# Editing a nanobody against a nitrite reductase small subunit

The target is the nitrite reductase (NAD(P)H) small subunit from Verrucomicrobiota.

Target sequence: MKKVAQTPFNKICEMNDIPHNAGVCALVDGKQIALFRIGDENELYAISNYDPFSKANVISRGIVGTMGEIPKVASPIYKQQFNLTNGQCIDNPKVSIPTYPIREQGGVVYVSAIENC

Starting nanobody, numbered sequentially: DVQLVESGGGLVQPGGSLRLSCAASGRTFRRSIVGWFRQAPGKAREFVVAINRFDSTDDAVSLEGRFTISRDNAKNTVYLQINSLRPEDTAVYYCASQRGYTDELDDDQSWYNYWGQGTLVTVSS

Computed backbone of the complex, before any changes:
């Protein structure tokens, strides 16, 4: 009763394989997922690599930043910005892309292809 | 730099209650999994309870629901309410949080990346 069904995690890469304040694309159970390592505390985020505005898998090449305390990424094509915590497009809130569970153990990054809620 | 600081430990009588606090600086608890662990003298550190960003919790079954976690996002603080205290609850209590972004609650301490220094709870026998 106290436990939710366990989310499957895949071992993907080492944390140092993700450039600081930048992203890489990983293939996780057939999905292209952009992984980001951000800030002095190496916070990790995982979001769909698909940019619905340009219809291309390019989010991992985006420029990271913050809006207040909100981490974000700007797509390299049309510069649409996505909130890394929930996938919502900042400039067009009716559009969002999925985010994915990500965690780290002993310097190794694990990602699930089961979308965050 | 991330710091987690536990407080509220002390000496209590059997059957009593105690609330521990864990305040964070250098990162926010709002989006993080936070857990409580404890280590009794001469024993391994063990899982007590954890909370995710949606306030879903998971607690150790052996503790019979006597331990309740809660979060105050405005104060960037997590609490542990301990009820019906027993002598075997005597331990150093640790707050910990995970790096990453997941809703999966896990009792394996190796997923917790940031740890406090602990606060001692002593239950008189």
């Amino acid at each position: 009763m106290k436990k939710v069904a366990q989310t499957p995690f895949n071992k993907i890469c080492e944390m140092n394989d993700i450039p600081h304040n930048a992203g890489v694309c990983a293939l996780v159970d057939g999905k292209q997922i952009a992984l980001f390592r951000i800030g002095d505390e190496n916070e990790l985020y995982a979001i769909s690599n698909y940019d619905p505005f340009s219809k291309a898998n390019v989010i991992s090449r985006g420029i990271v930043g913050t809006m207040g305390e909100i981490p974000k990424v700007a797509s390299p094509i049309y510069k649409q910005q996505f909130n890394l915590t929930n996938g919502q497009c900042i400039d067009n809130p009716k559009v969002s892309i999925p985010t994915y569970p990500i965690r780290e153990q002993g310097g190794v990054v694990y990602v699930s292809a089961i979308e965050n809620c | 730099d991330v710091q987690l600081v536990e407080s509220g430990g002390g000496l209590v009588q059997p059957g009593g209650s105690l609330r521990l606090s864990c305040a964070a600086s250098g990162r926010t608890f709002r989006r993080s999994i936070v857990g409580w662990f404890r280590q009794a003298p001469g024993k391994a550190r063990e899982f007590v309870v954890a909370i995710n960003r949606f306030d879903s919790t998971d607690d150790a079954v052996s503790l019979e629901g006597r331990f309740t976690i809660s979060r105050d996002n405005a104060k960037n603080t997590v609490y542990l309410q301990i009820n019906s205290l027993r002598p075997e609850d005597t331990a150093v209590y640790y707050c910990a949080s995970q790096r990453g972004y997941t809703d999966e609650l896990d009792d394996d301490q190796s997923w917790y990346n940031y740890w406090g220094q602990g606060t001692l709870v002593t239950v008189s026998s």

All structures and outcomes here are computed predictions, with no experimental check.

## Trial 1: R31G and D59N

Binder R31 in CDR1 rests against target T85, and D59 in CDR2 forms a salt bridge with target K2. With R31G and D59N, predicted binding is about the same. Neither new residue keeps a consistent contact, while binder R99 and Y114 gain some. The original contacts may be dispensable, or the gains may offset them. The starting design is retained.

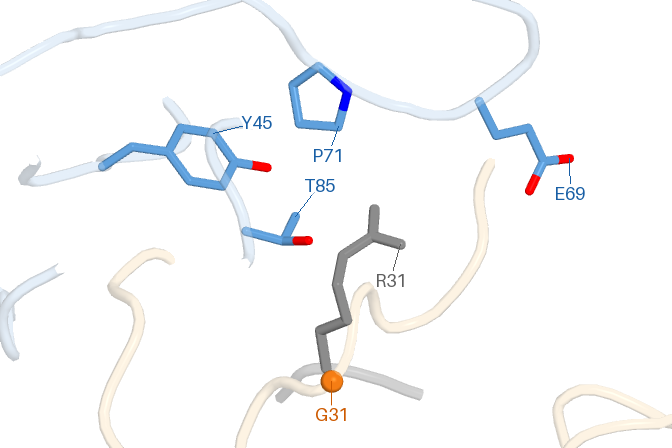
R31G near target Y45, E69 and T85, with the old side chain gray, the new one orange and target residues blue. Throughout, dashed lines are the polar contacts of just the one model drawn; a bond that most other predictions lack is treated as absent in the text.

## Trial 2: F54K

Binder F54 in CDR2 has no stable contact with the target. F54K is expected to enhance affinity. The lysine hydrogen-bonds to the backbone of target C117, although binder R99 loses its bond to the target N42 backbone. A long, positive side chain plausibly suits this chain end better than an unengaged ring. The edit is carried forward.

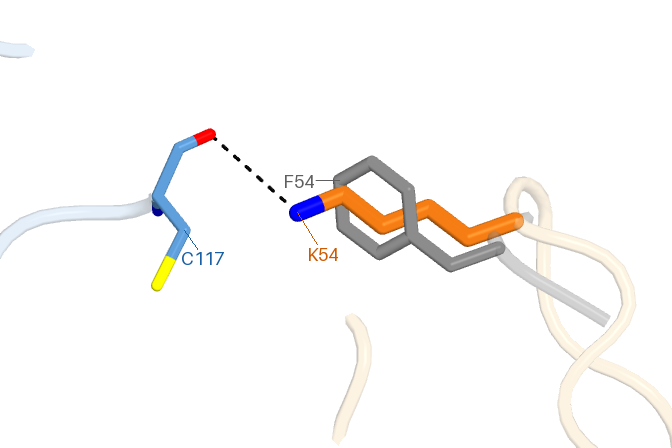
F54K beside target C117.

## Trial 3: R99L, G100S and E104D

In CDR3, R99 lies against target M15 and N42 and pairs with target E104, while G100 grazes target L44, I102 and R103. Binder E104 contacts target Q6 and F9 and hydrogen-bonds to T7. Predicted binding is much weaker after R99L, G100S and E104D.

L99 loses the salt bridge and only brushes its neighbours, and S100 meets target R103. The shorter D104 keeps the T7 bonds but loses the packing. Either loss could contribute, and the edits are discarded.

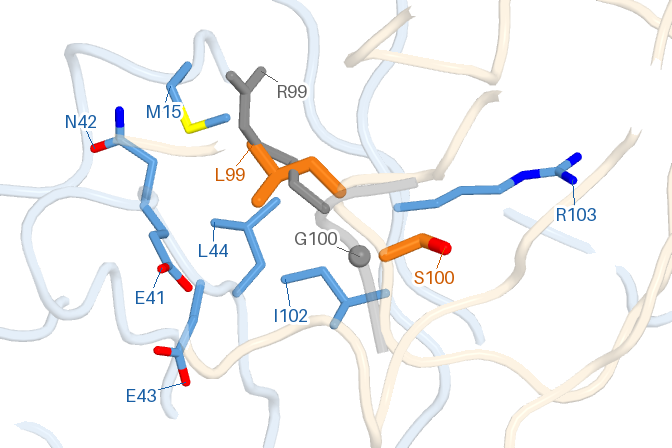
R99L and G100S near target M15, N42, L44 and R103.

## Trial 4: W111F

Binder W111 in CDR3 lies across the target strand residues R103, E104, Q105 and Y110. W111F is expected to reduce affinity sharply. Phenylalanine reaches only R103 and Q105, and binder K54 loses its bond to target C117. The smaller ring probably cannot cover this surface, so W111 stays.

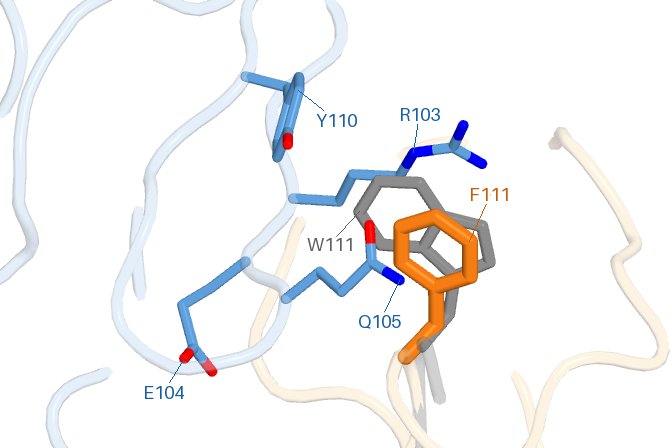
W111F against target R103, E104, Q105 and Y110.

## Trial 5: R30K and R99D

Binder R30 in CDR1 forms a salt bridge with target E69. R99 forms one with target E104 and also touches M15 and N42. R30K with R99D makes predicted binding far weaker. The variant cannot be placed reliably, so its contacts are unknown. Aspartate could be repelled by target E104, but R30K may also contribute. Both arginines are retained.

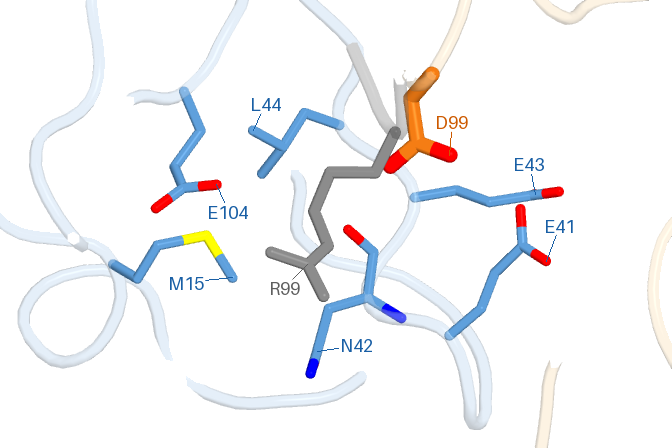
R99D near target M15, N42 and E104, with the variant laid onto the earlier design's pose.

## Trial 6: N113Q and Y114S

At the end of CDR3, N113 hydrogen-bonds to the backbone and side chain of target E104, and Y114 to the backbone of target E41. Predicted binding is stronger with N113Q and Y114S. Q113 keeps the backbone bond and settles against target E104, while S114 has no lasting contact. Glutamine's extra length may improve the fit, though the two effects cannot be separated. Both edits join K54 in the best design so far.

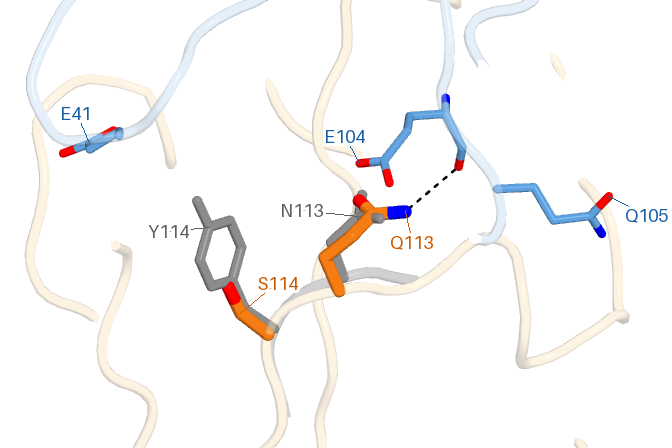
N113Q and Y114S near target E41, E104 and Q105.

## Trial 7: R30K and D106K

Binder R30 pairs with target E69, and D106 in CDR3 with target R103. Together, R30K and D106K are expected to reduce affinity greatly. No dependable binding arrangement emerges. Lysine facing target R103 could turn attraction into repulsion, but R30K is again a possible contributor. Neither edit is kept.

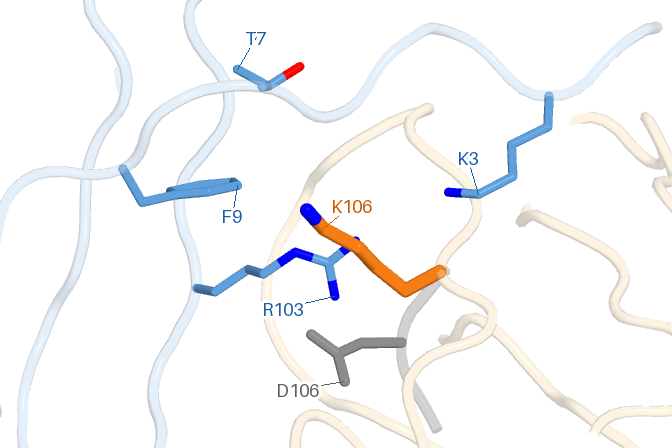
D106K near target K3, T7, F9 and R103.

## Trial 8: T28E, G100A and S110N

Binder T28 in CDR1 hydrogen-bonds to target E41 and sits against E41 and E43. In CDR3, G100 lightly touches target L44, I102 and R103, and S110 contacts and hydrogen-bonds to target Q105. T28E, G100A and S110N give much weaker predicted binding.

The modelled placement is too uncertain to assign contacts. Glutamate beside acidic E41 and E43 is a plausible cause, as is crowding at position 100. The edits are dropped.

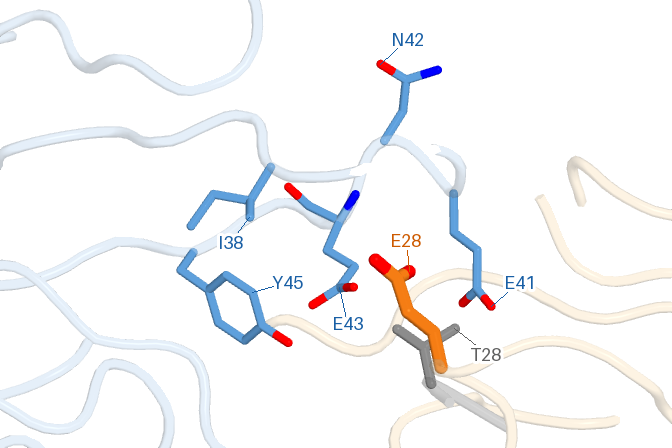
T28E near target E41, N42 and E43, with the variant laid onto the earlier design's pose.

## Trial 9: R30N, S110H and W111Y

Binder R30 pairs with target E69, S110 bonds to target Q105, and W111 covers target R103, E104, Q105 and Y110. With R30N, S110H and W111Y, predicted binding is far weaker.

N30 disengages, and H110 touches Q105 without the hydrogen bond. Y111 bonds to R103 and Q105 but, like phenylalanine, misses target E104 and Y110. The new polar bonds apparently do not offset the combined losses, and the variant is set aside.

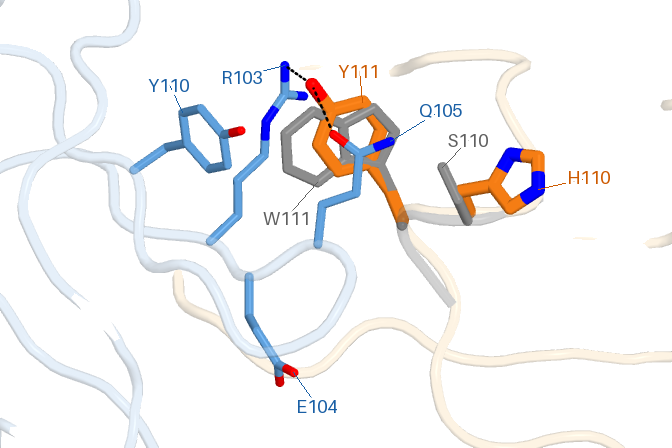
W111Y and S110H near target R103, E104, Q105 and Y110.

## Trial 10: W111R

W111R replaces the binder ring spanning target R103, E104, Q105 and Y110. The edit is expected to reduce affinity substantially. Arginine bonds to Q105 but loses target E104 and Y110 and brings positive charge close to R103. Binder D106 also loses its salt bridge with R103. Repulsion probably compounds the lost coverage, and tryptophan is retained.

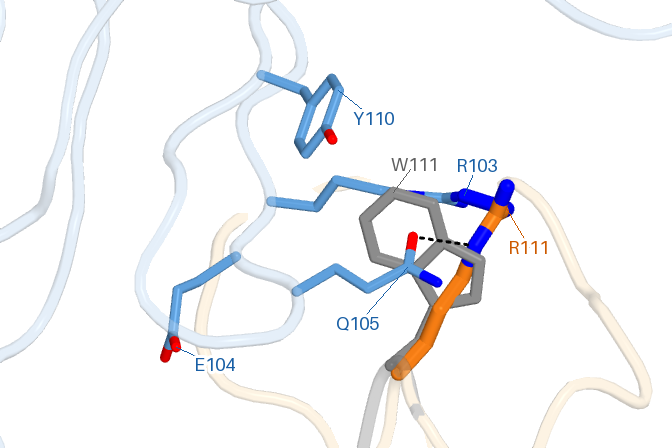
W111R beside target R103, E104, Q105 and Y110.

## Trial 11: R31F, E104Q and S114F

Binder R31 now pairs with target E43, bonds to Y45 and the E69 backbone, and touches T85. Binder E104 contacts target Q6 and F9 and bonds to T7, while S114 is unengaged. R31F, E104Q and S114F are together expected to enhance affinity.

F31 rests on target I70 and T85, Q104 adds a bond to the T7 backbone, and F114 only skims target E41. Binder R99 gains bonds to the target E41 and N42 backbone, while T28 loses contacts with E41 and E43. Nonpolar packing and added backbone bonds may outweigh the losses, though no edit is isolated. All three are carried forward.

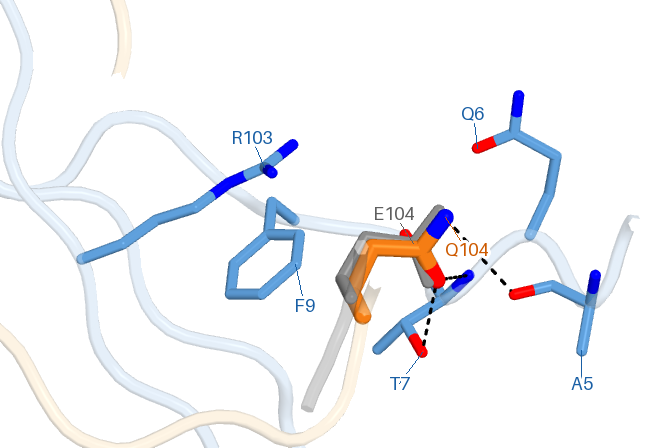
Binder E104Q near target Q6, T7 and F9.

## Trial 12: F31I, D106H and W111D

Binder F31 contacts target I70 and T85, D106 pairs with target R103, and W111 spans the surface from R103 to Y110. Predicted binding is much weaker after F31I, D106H and W111D. The complex has no trustworthy modelled arrangement. Losing tryptophan fits the earlier declines, but the other ring and the acidic partner of R103 go too. The edits are not adopted.

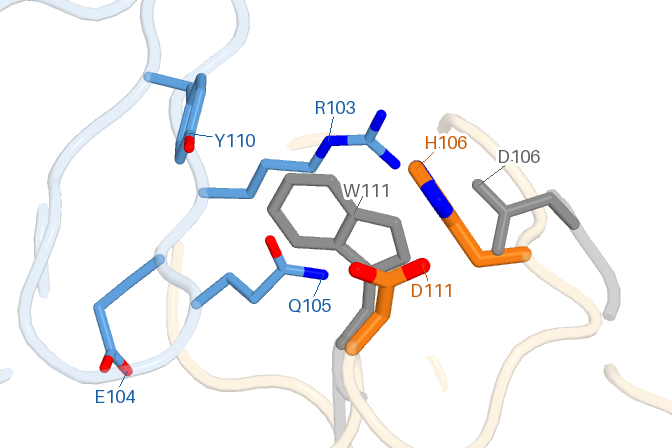
W111D and D106H near target R103, E104, Q105 and Y110, with the variant laid onto the earlier design's pose.

## Trial 13: D58T

Binder D58 in CDR2 lies against target K2. D58T leaves predicted binding essentially unchanged. Threonine makes only glancing contact with K2 and V4, suggesting that this contact near the target's N-terminus contributes little. The best design so far keeps D58.

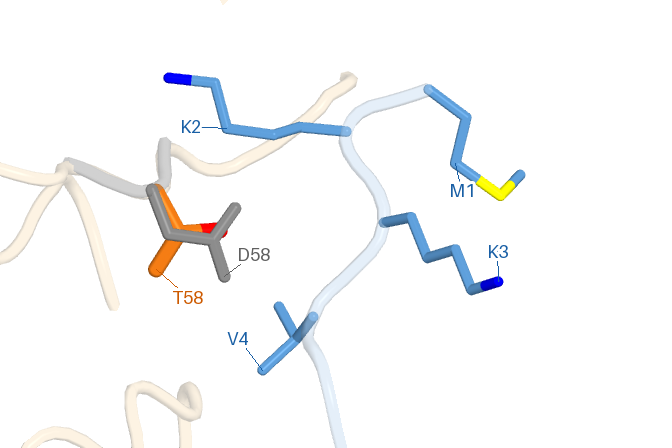
D58T near target M1, K2, K3 and V4.

## Trial 14: F31L

F31L changes the binder residue lying on target I70 and T85. It is expected to reduce affinity. Leucine keeps T85 but loses I70, while binder R27 gains contact with target E69. Hydrophobicity alone seems insufficient without the ring's reach, so F31 stays.

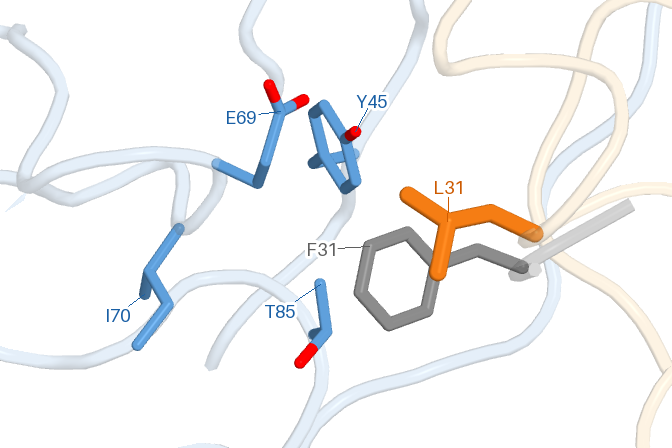
F31L near target Y45, E69, I70 and T85.

## Trial 15: R30S, D59N and R99K

Binder R30 pairs with target E69, and D59 brushes target M1. R99 contacts target M15, N42 and L44, bonds to the E41 and N42 backbone, and pairs with target E104. R30S, D59N and R99K yield far weaker predicted binding.

S30 and N59 make no persistent contact. K99 remains positive but loses M15, the N42 bond and the salt bridge. Arginine's branched tip may be needed to engage these groups at once, although the loss of R30 could also explain the decline. The edits are discarded.

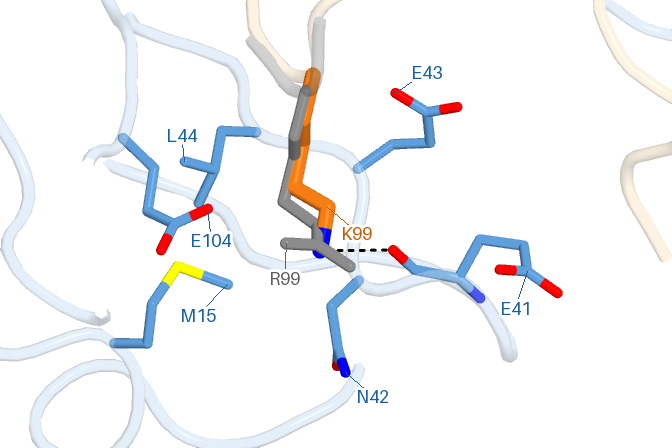
R99K near target M15, E41, N42, L44 and E104.

## Trial 16: F31K

F31K puts a flexible, charged side chain where the binder's ring meets target I70 and T85. Predicted binding is weaker. Lysine bonds to the target E69 backbone but gives up both packing contacts, and binder Y101 loses target N116. As with leucine, leaving I70 probably carries a cost. F31 is retained.

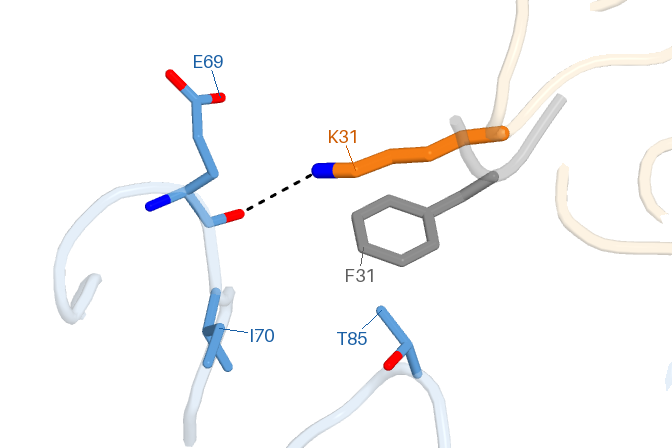
F31K near target E69, I70 and T85.

## Trial 17: R53L and D59E

In CDR2, R53 grazes target N116 and C117, and D59 grazes target M1. R53L with D59E is expected to reduce affinity. L53 loses contact, while E59 still brushes M1. These small local changes do not explain the result well. An indirect effect is possible, since binder R30 switches from target E69 to E43 and F31 leaves target I70 and T85. Neither edit is kept.

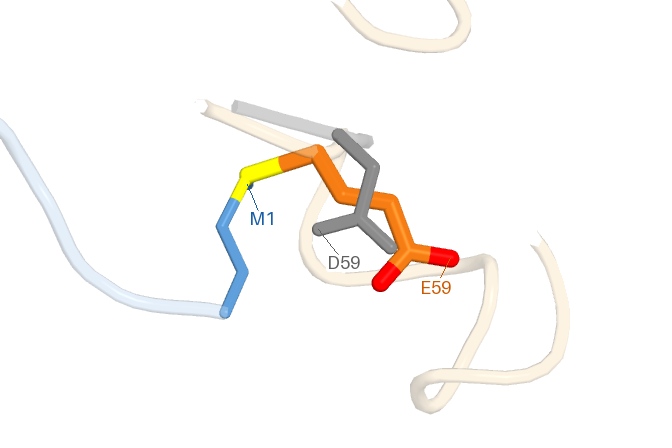
D59E beside target M1.

## The final design

The best design overall comes from trial 11 and differs from the start by R31F, F54K, E104Q, N113Q and Y114F. Its modelled interface is confident, and its predicted binding is much stronger than that of the starting nanobody.

Final sequence: DVQLVESGGGLVQPGGSLRLSCAASGRTFRFSIVGWFRQAPGKAREFVVAINRKDSTDDAVSLEGRFTISRDNAKNTVYLQINSLRPEDTAVYYCASQRGYTDQLDDDQSWYQFWGQGTLVTVSS

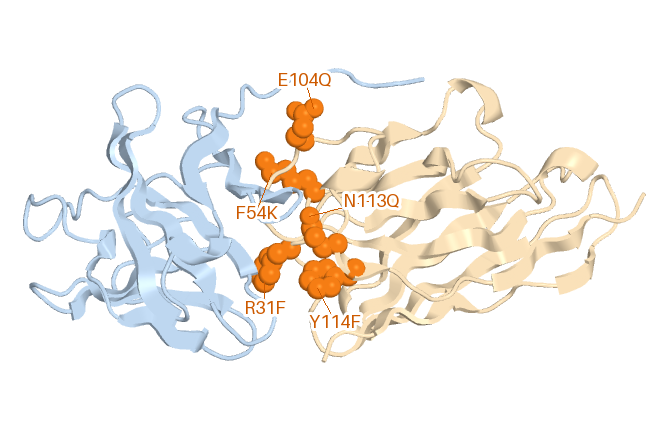
The final complex, with the target pale blue, the binder pale orange and side chains that differ from the start as orange spheres.

## What the predictions favor against this target

CDR3 carries most of the interface. The clearest preference is for tryptophan at binder position 111, broad enough to cover target R103, E104, Q105 and Y110. The predictions also favor R99 facing target E104 and the E41–N42 backbone, and acidic D106 facing target R103, though neither is edited alone. Binder Y101 pairs backbones with target I102 and contacts Y45 and T85, but is never varied. Glutamines at binder positions 104 and 113 suit target T7 and E104 respectively, on evidence from combined edits.

Outside CDR3, the predictions favor phenylalanine over leucine or lysine at position 31, against target I70 and T85, and lysine at 54, reaching the target C117 backbone. R30 opposite target E69 appears worth keeping, although it too changes only in combination. Binder positions 58 and 59 seem more tolerant.

The changes to avoid are smaller or charged replacements for W111 and, more tentatively, like charges across the interface: acids at binder 28 or 99, or a base at 106.